A tryptophan sits on a strand of the DUF2314 domain-containing protein from Rhodobacterales, with a lysine close by and helices rich in methionine and leucine alongside. This mix of greasy and charged surface is the target site for a three-helix minibinder of 68 residues. Every structure and binding effect described here is a model's prediction, not a measurement.

The target: MIRPLIFAAFAALSPAAAFAGDPIIQFETEDPEMNAAIGSALSSMDAFLSHVLDSQGNAANGALVKVALETSYGHENIWVDHFTIASGGGMTGKLANEPNDLPGKHFGDTVEFDRSSLRDWSVFLDGKLYGNFTTRVMIPHLDADSRAQLEQVLSATPVPQDW

The starting binder: NKKLRKFLEIFKDYFEEFAEEHGDDETDKEFEKQFKRLEKAENGELDLEDVYKLFFKMLEIVYKYKKK

Predicted complex (target, then binder):
């Protein structure tokens, strides 16, 4: 398989850089749509967690969080399922993807993180995907057929109306 | 499952074409790891939710490439 290289230009500075100097947030500040999507995910995160966590702090099946994990070259955004929040606020969960650049980690391995590393959430309910705020920014890069398939399963209202 | 196979076919075609037309050594390595998991999905080893998780990751690779 042969792949030519194509350079993508970064957009000019966004006014919404919520925390200048926070390295996790800043690695995506060059795209204002992505920064806004992360902001929307974080503003609804408490509602998500309140609905998917049991009394022990364990996430329900089908619940995901997107986590920015530190790598050798910066950060990797990766989905995590079967996550738990301890009473002290620390979080653990299992990698729901095969990582590209997390040394010694593979699909299904446990990782540790906290609220400041969260970038998005997802839950699959009644045949629909809710959340996926950052995913919704990415789907215009798909071809029409692939985009149509995802748009059939992505809920038009990212937060369930009865939350 | 017939819906799952159609979904996989459409996404596989897109990502294979993207990988052939675009990429550098880093992007190629990232896709290669995810294509190995796509083979498991084609063999019926992944359910629909696992396939969505895979596509979310592959979208991240495309987005990261276009962000460069």
């Amino acid at each position: 398989m042969i792949r030519p290289l194509i350079f993508a230009a970064f957009a000019a500075l966004s006014p919404a850089a919520a925390f200048a100097g926070d390295p996790i947030i800043q690695f995506e500040t060059e795209d204002p749509e992505m920064n806004a999507a992360i902001g929307s995910a974080l503003s609804s995160m408490d509602a998500f967690l309140s609905h998917v966590l049991d009394s022990q702090g364990n996430a329900a099946n089908g619940a995901l969080v997107k986590v920015a994990l530190e790598t050798s070259y910066g950060h990797e955004n990766i989905w995590v399922d079967h996550f738990t929040i301890a009473s002290g606020g620390g979080m653990t969960g299992k990698l729901a993807n095969e990582p590209n650049d997390l040394p010694g980690k593979h699909f299904g391995d446990t990782v540790e993180f906290d609220r400041s590393s969260l970038r998005d959430w997802s839950v699959f309910l009644d045949g629909k995907l809710y959340g996926n705020f950052t995913t919704r920014v990415m789907i215009p890069h798909l071809d029409a057929d692939s985009r149509a398939q995802l748009e059939q399963v992505l809920s038009a209202t990212p937060v369930p109306q009865d939350w | 499952n017939k819906k799952l196979r159609k979904f996989l076919e459409i996404f596989k075609d897109y990502f294979e074409e993207f990988a052939e037309e675009h990429g550098d050594d880093e992007t190629d390595k990232e896709f290669e790891k995810q294509f190995k998991r796509l083979e498991k999905a084609e063999n019926g080893e992944l359910d629909l939710e696992d396939v969505y998780k895979l596509f979310f990751k592959m979208l991240e690779i495309v987005y990261k490439y276009k962000k460069k």

The binder's third helix runs across the site, setting Phe56 against that tryptophan, the target's Trp79. Its first helix follows the target from His141 to Leu150, and its second meets the loop around target Asn100. Each candidate is made from the current lead and compared with it, beginning with this design.

The double mutation Q34R/F35V is predicted to diminish binding sharply. Gln34, on the binder's second helix, hydrogen-bonds to target Asn100 and the backbone of Glu98. Arginine bonds to target Asn97 instead, the pose shifts, and neighboring contacts with the loop fall away. Position 35 has no steady target contact with either side chain, but valine might support the fold less well, so either mutation could be responsible.

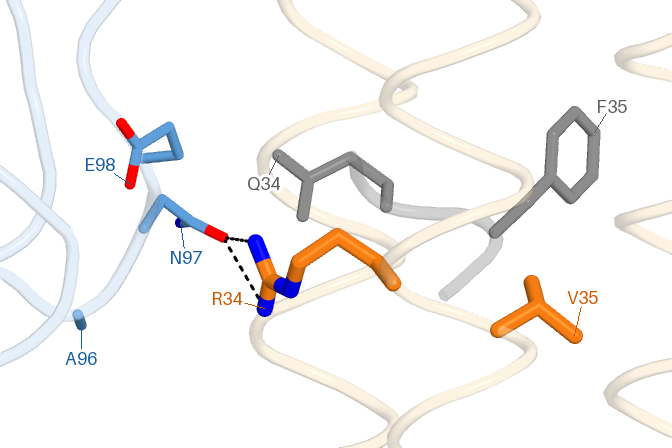
Q34R/F35V near target Ala96, Asn97 and Glu98, with the old binder laid onto the new pose, old side chains in gray, new ones in orange and target residues in blue. Only one of the repeated predictions is pictured each time, with dashes for its possible hydrogen bonds; some don't hold up in repeat predictions, and the text doesn't count them.

With F56Q, the candidate is expected to be a weaker binder. The phenylalanine rests against target Trp79, Leu129, Asn132 and Thr135. Glutamine keeps Trp79 and hydrogen-bonds to Asn132, but that apparently does not repay the loss of the ring's broader contact.

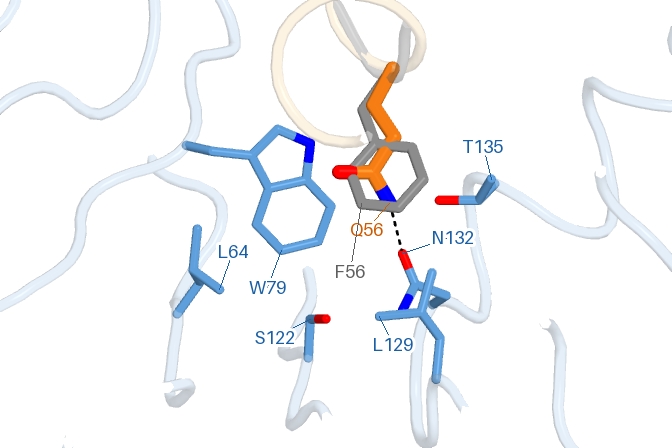
F56Q among target Trp79, Leu129, Asn132 and Thr135.

F15M, on the first helix, is predicted to diminish binding greatly. The binder's Phe15 only grazes target Leu142, and methionine makes no lasting contact. Yet the pose shifts, and binder Phe11 parts from target Ser146. The ring may matter mainly as a brace for the helices.

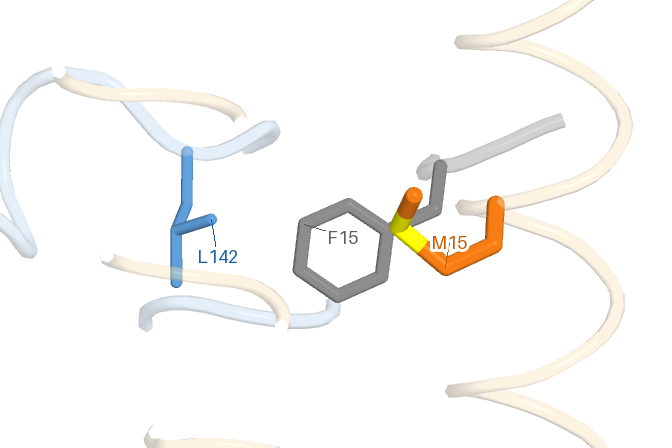
F15M beside target Leu142.

H22N/K68R is expected to leave binding about the same. Both positions lie in binder loops and have no steady hold on the target before or after. The mutations are not carried forward.

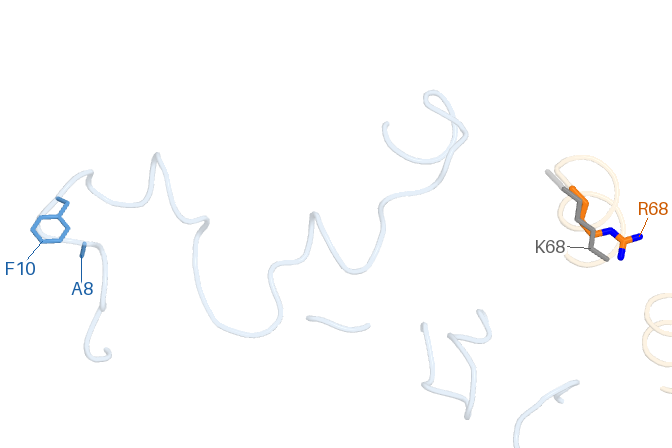
K68R with target Ala8 and Phe10.

D28Y is predicted to diminish binding. Neither aspartate nor tyrosine engages the target from this spot on the second helix. Elsewhere, binder Glu60 loses its hydrogen bond to target Asn77, but the contacts offer no direct explanation.

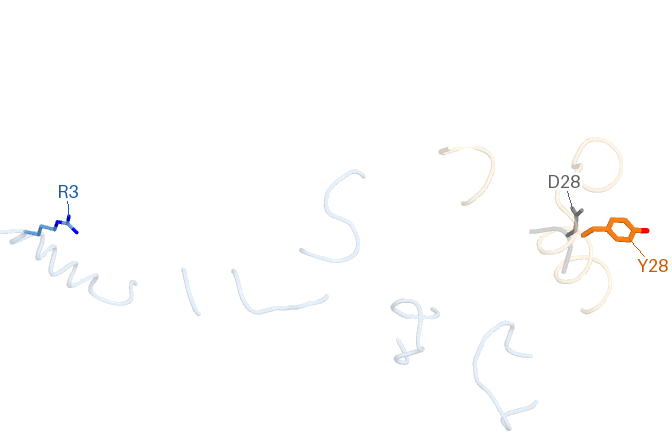
D28Y with target Arg3.

The candidate carrying F15Y/E20D is expected to be a much weaker binder. Tyrosine gives up the light touch on target Leu142, while position 20 stays out of the interface. The two effects cannot be separated, though the result fits with F15M in suggesting that binder position 15 is best suited to phenylalanine.

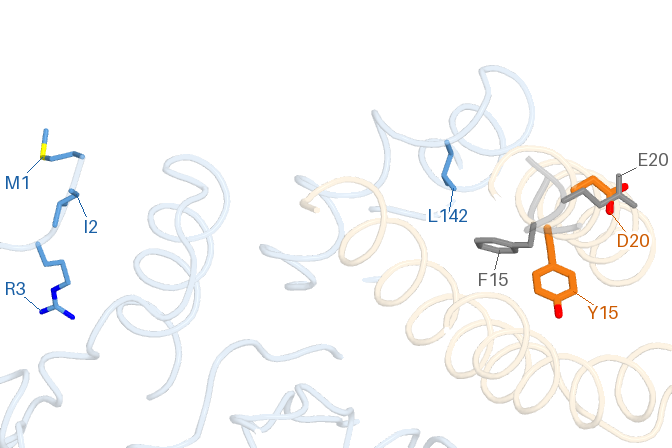
F15Y/E20D with target Met1, Ile2, Arg3 and Leu142.

Y14W is predicted to diminish binding steeply. The binder's Tyr14 lies against target Leu142 and Asp143 and hydrogen-bonds to the backbone of His141. Tryptophan keeps the first two neighbors but loses the bond, and the binder settles differently. This loop probably suits tyrosine's particular pairing of a compact ring and a polar tip.

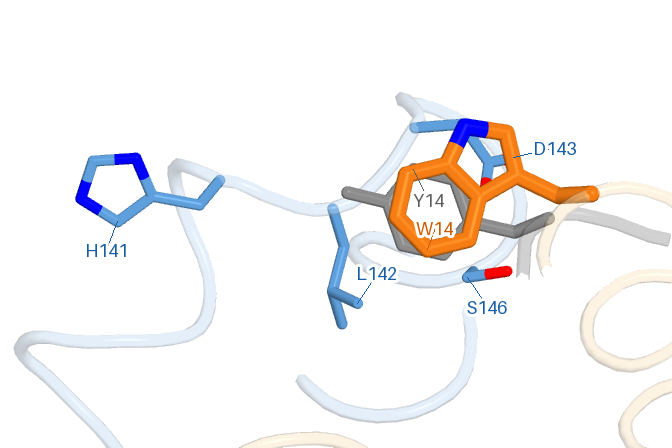
Y14W beside target His141, Leu142, Asp143 and Ser146.

On the third helix, K57Y gives what is expected to be a weaker binder. The lysine forms a salt bridge with target Glu76 and leans on Asn97. Tyrosine keeps Asn97, reaches target Ile78 and hydrogen-bonds to Glu76 and Asn100, while binder Leu59 slips off target Met138. The added contacts seem to be worth less than the charge pair and packing they replace.

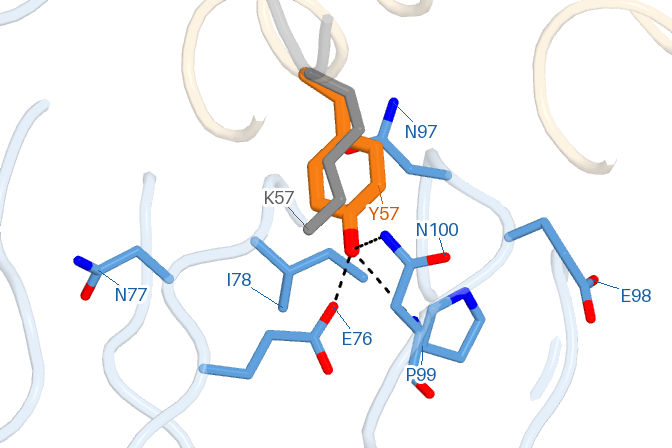
K57Y among target Glu76, Ile78, Asn97 and Asn100.

Trimming the first helix's isoleucine with I10V is predicted to make little difference to binding. Valine still meets target Asp145, Ser146 and Gln149, so the extra carbon looks dispensable. The current lead keeps isoleucine.

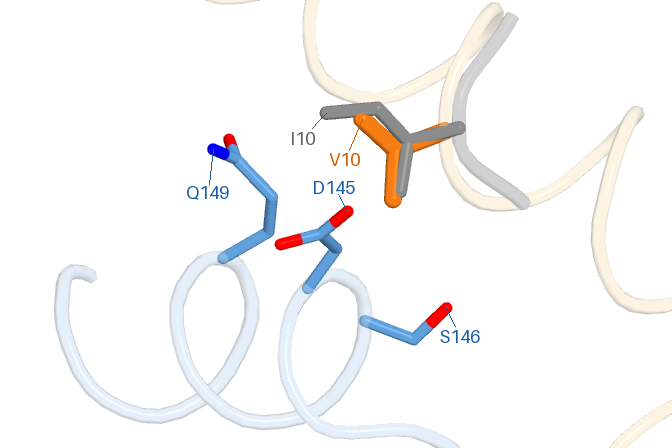
I10V against target Asp145, Ser146 and Gln149.

H22W is expected to produce a far weaker binder. Like histidine, tryptophan finds no stable partner on the target, although binder Phe11 and Glu60 lose touch with target Ser146 and Asn77, respectively. Since the candidate with asparagine here held level, bulk in this loop may be the trouble, but the contacts do not settle it.

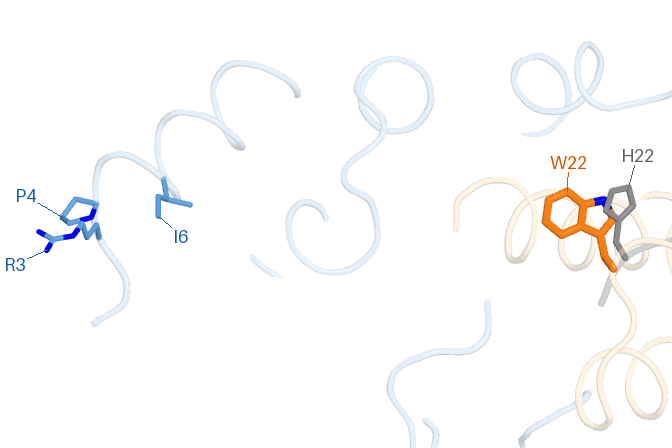
H22W with target Arg3, Pro4 and Ile6.

Y63R is predicted to diminish binding severely. The binder's Tyr63 hydrogen-bonds to target Asp31 and nestles against Met34, Met138 and His141. Arginine keeps the methionines and forms salt bridges with target Glu28 and Asp31, but leaves His141, which also loses its bond to binder Tyr14. An aromatic ring appears to fit this corner better than a flexible side chain, even one with a complementary charge.

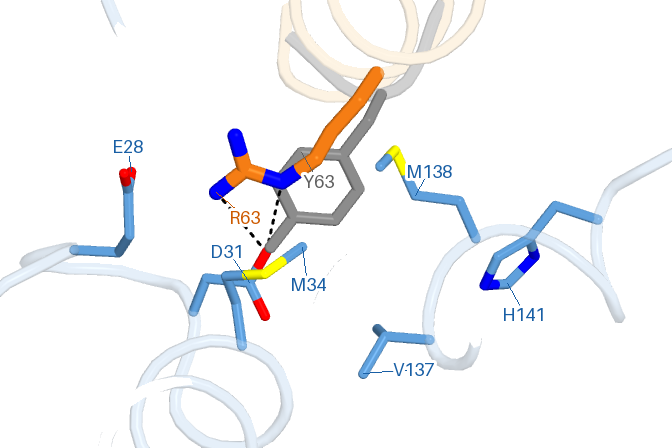
Y63R among target Glu28, Asp31, Met34, Met138 and His141.

The I10A candidate is expected to be a much weaker binder. Where isoleucine spans target Asp145, Ser146 and Gln149, alanine merely brushes Ser146. Taken with I10V, this suggests that the position needs enough bulk to reach the target helix, and that valine supplies it.

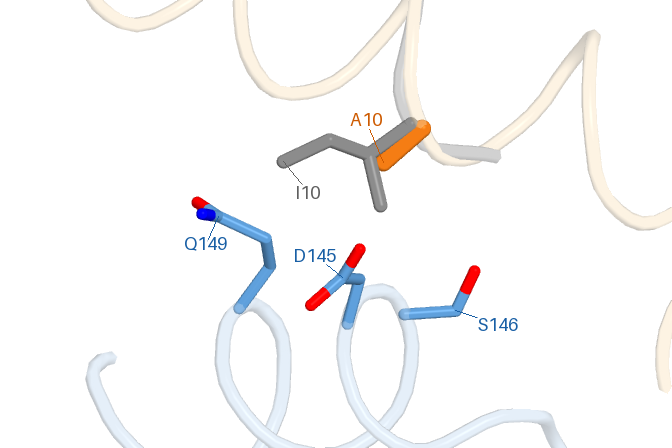
I10A facing target Asp145, Ser146 and Gln149.

E49I/F56D is predicted to boost binding, and this candidate becomes the current lead. Binder position 49 still touches target Phe124, now with a hydrophobic side chain that should suit the ring. At position 56, aspartate gives up target Leu129 and Asn132 but stays against Trp79, hydrogen-bonds to it and to Thr135, and takes over the salt bridge to target Lys66 from binder Glu60. Neutral glutamine could not form that bridge, which may explain the contrast with F56Q. Neither mutation is tested alone, however, so the gain belongs to the pair.

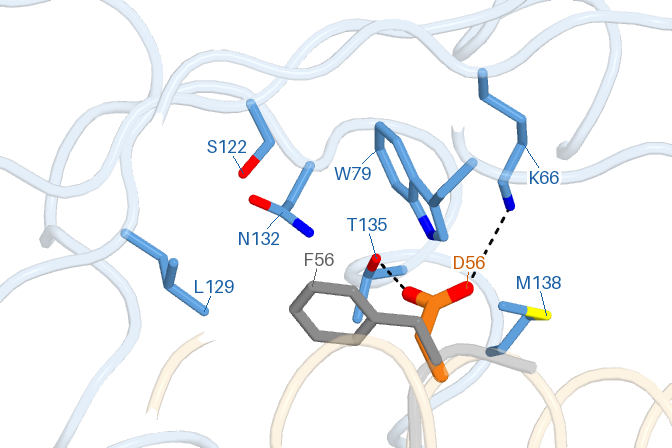
F56D among target Lys66, Trp79, Leu129, Asn132 and Thr135.

Adding E26K yields what is expected to be a stronger binder, so the mutation joins the current lead. Neither side chain makes steady contact from this second-helix position, and the interface is otherwise unchanged. The charge reversal could act at a distance or within the binder, but no contact accounts for it.

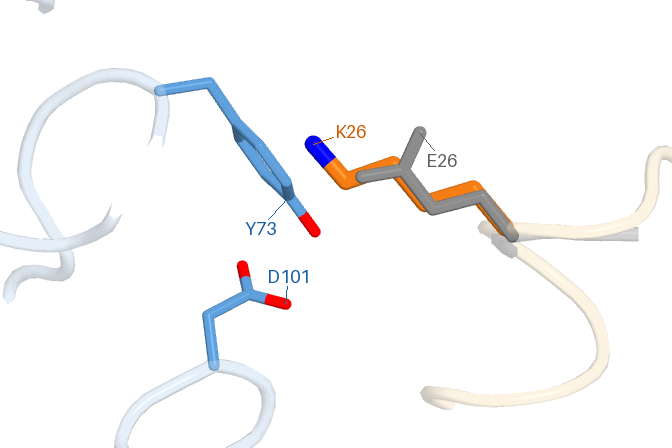
E26K with target Tyr73 and Asp101.

L48F is predicted to diminish binding and is left behind. The binder's Leu48 touches target Phe124, and phenylalanine extends to Val153 as well. Meanwhile binder Tyr52 leaves Phe124 to hydrogen-bond with target Asn132 and Thr135. The larger ring may be crowding its neighbor out of a better position.

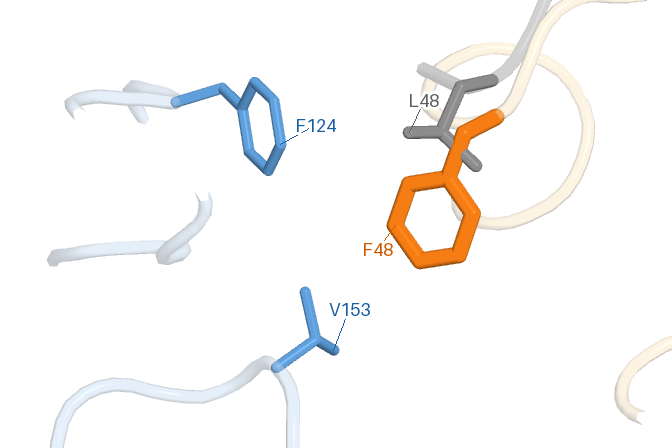
L48F beside target Phe124 and Val153.

With L59I, predicted binding is essentially unchanged, and leucine stays. Isoleucine holds on to target Met138 and Leu142 but not Ile139, while binder Tyr14 and Lys66 lose contacts with target His141. That Tyr14's hydrogen bond can go here without clear cost hints that Y14W suffers from more than its loss.

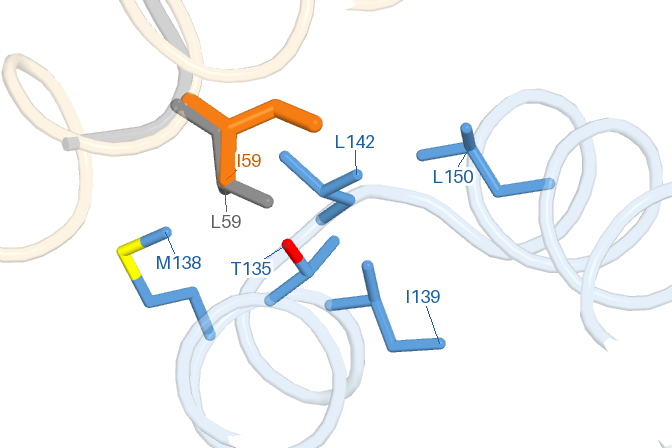
L59I among target Met138, Ile139, Leu142 and Leu150.

F7M is predicted to boost binding and is taken into the current lead. The binder's Phe7 touches target Gln149 and Leu150, whereas methionine keeps only Gln149. Binder Phe15, though, now sits against target Leu142. The slimmer, more flexible side chain may let the first helix settle more snugly.

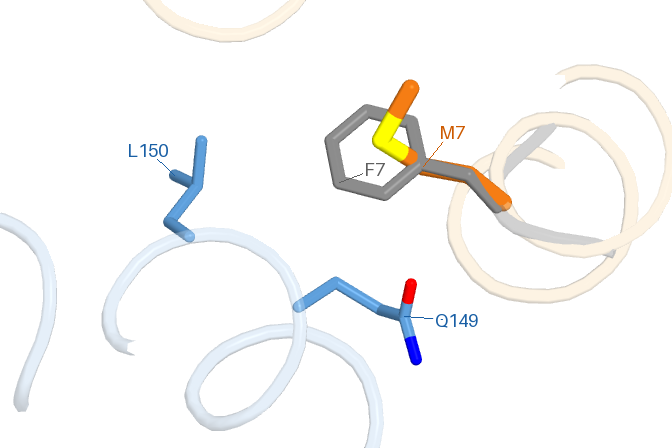
F7M beside target Gln149 and Leu150.

The best design overall therefore carries F7M/E26K/E49I/F56D. It is expected to be a far stronger binder than the starting design, and its interface is predicted with confidence.

Its sequence: NKKLRKMLEIFKDYFEEFAEEHGDDKTDKEFEKQFKRLEKAENGELDLIDVYKLFDKMLEIVYKYKKK

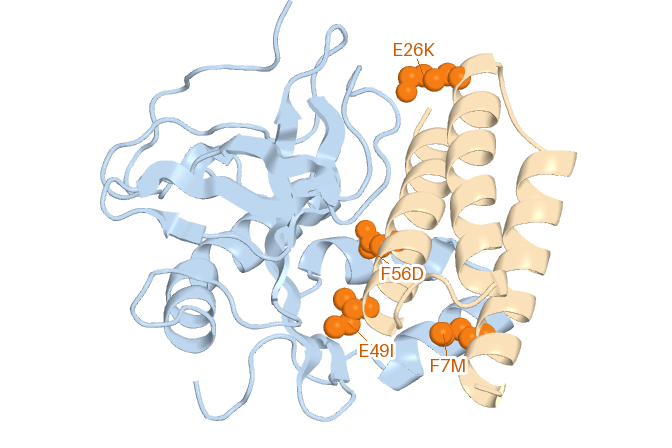
The final complex, with the target in pale blue, the binder in pale orange and the side chains that differ from the start as orange spheres.

For this target, the predictions favor a third helix that matches charge and grease in turn. Binder Asp56 meets target Lys66, Trp79 and Thr135, and is favored in combination with Ile49, which joins Leu48 and Tyr52 around target Phe124. Binder position 57 does best with lysine facing target Glu76, position 59 accepts leucine or isoleucine against target Met138 and Leu142, and position 63 prefers tyrosine between target Asp31 and His141.

On the binder's first helix, they favor methionine at 7, isoleucine or valine at 10, tyrosine at 14 and phenylalanine at 15. On the second, they favor lysine at 26 and keeping the Gln34/Phe35 pair, whose glutamine bonds to the target's Asn100 loop. They argue against alanine at binder position 10, glutamine at 56, arginine at 63, and new or larger aromatic rings at 14, 22, 28, 48 and 57, even where those rings reach more of the target.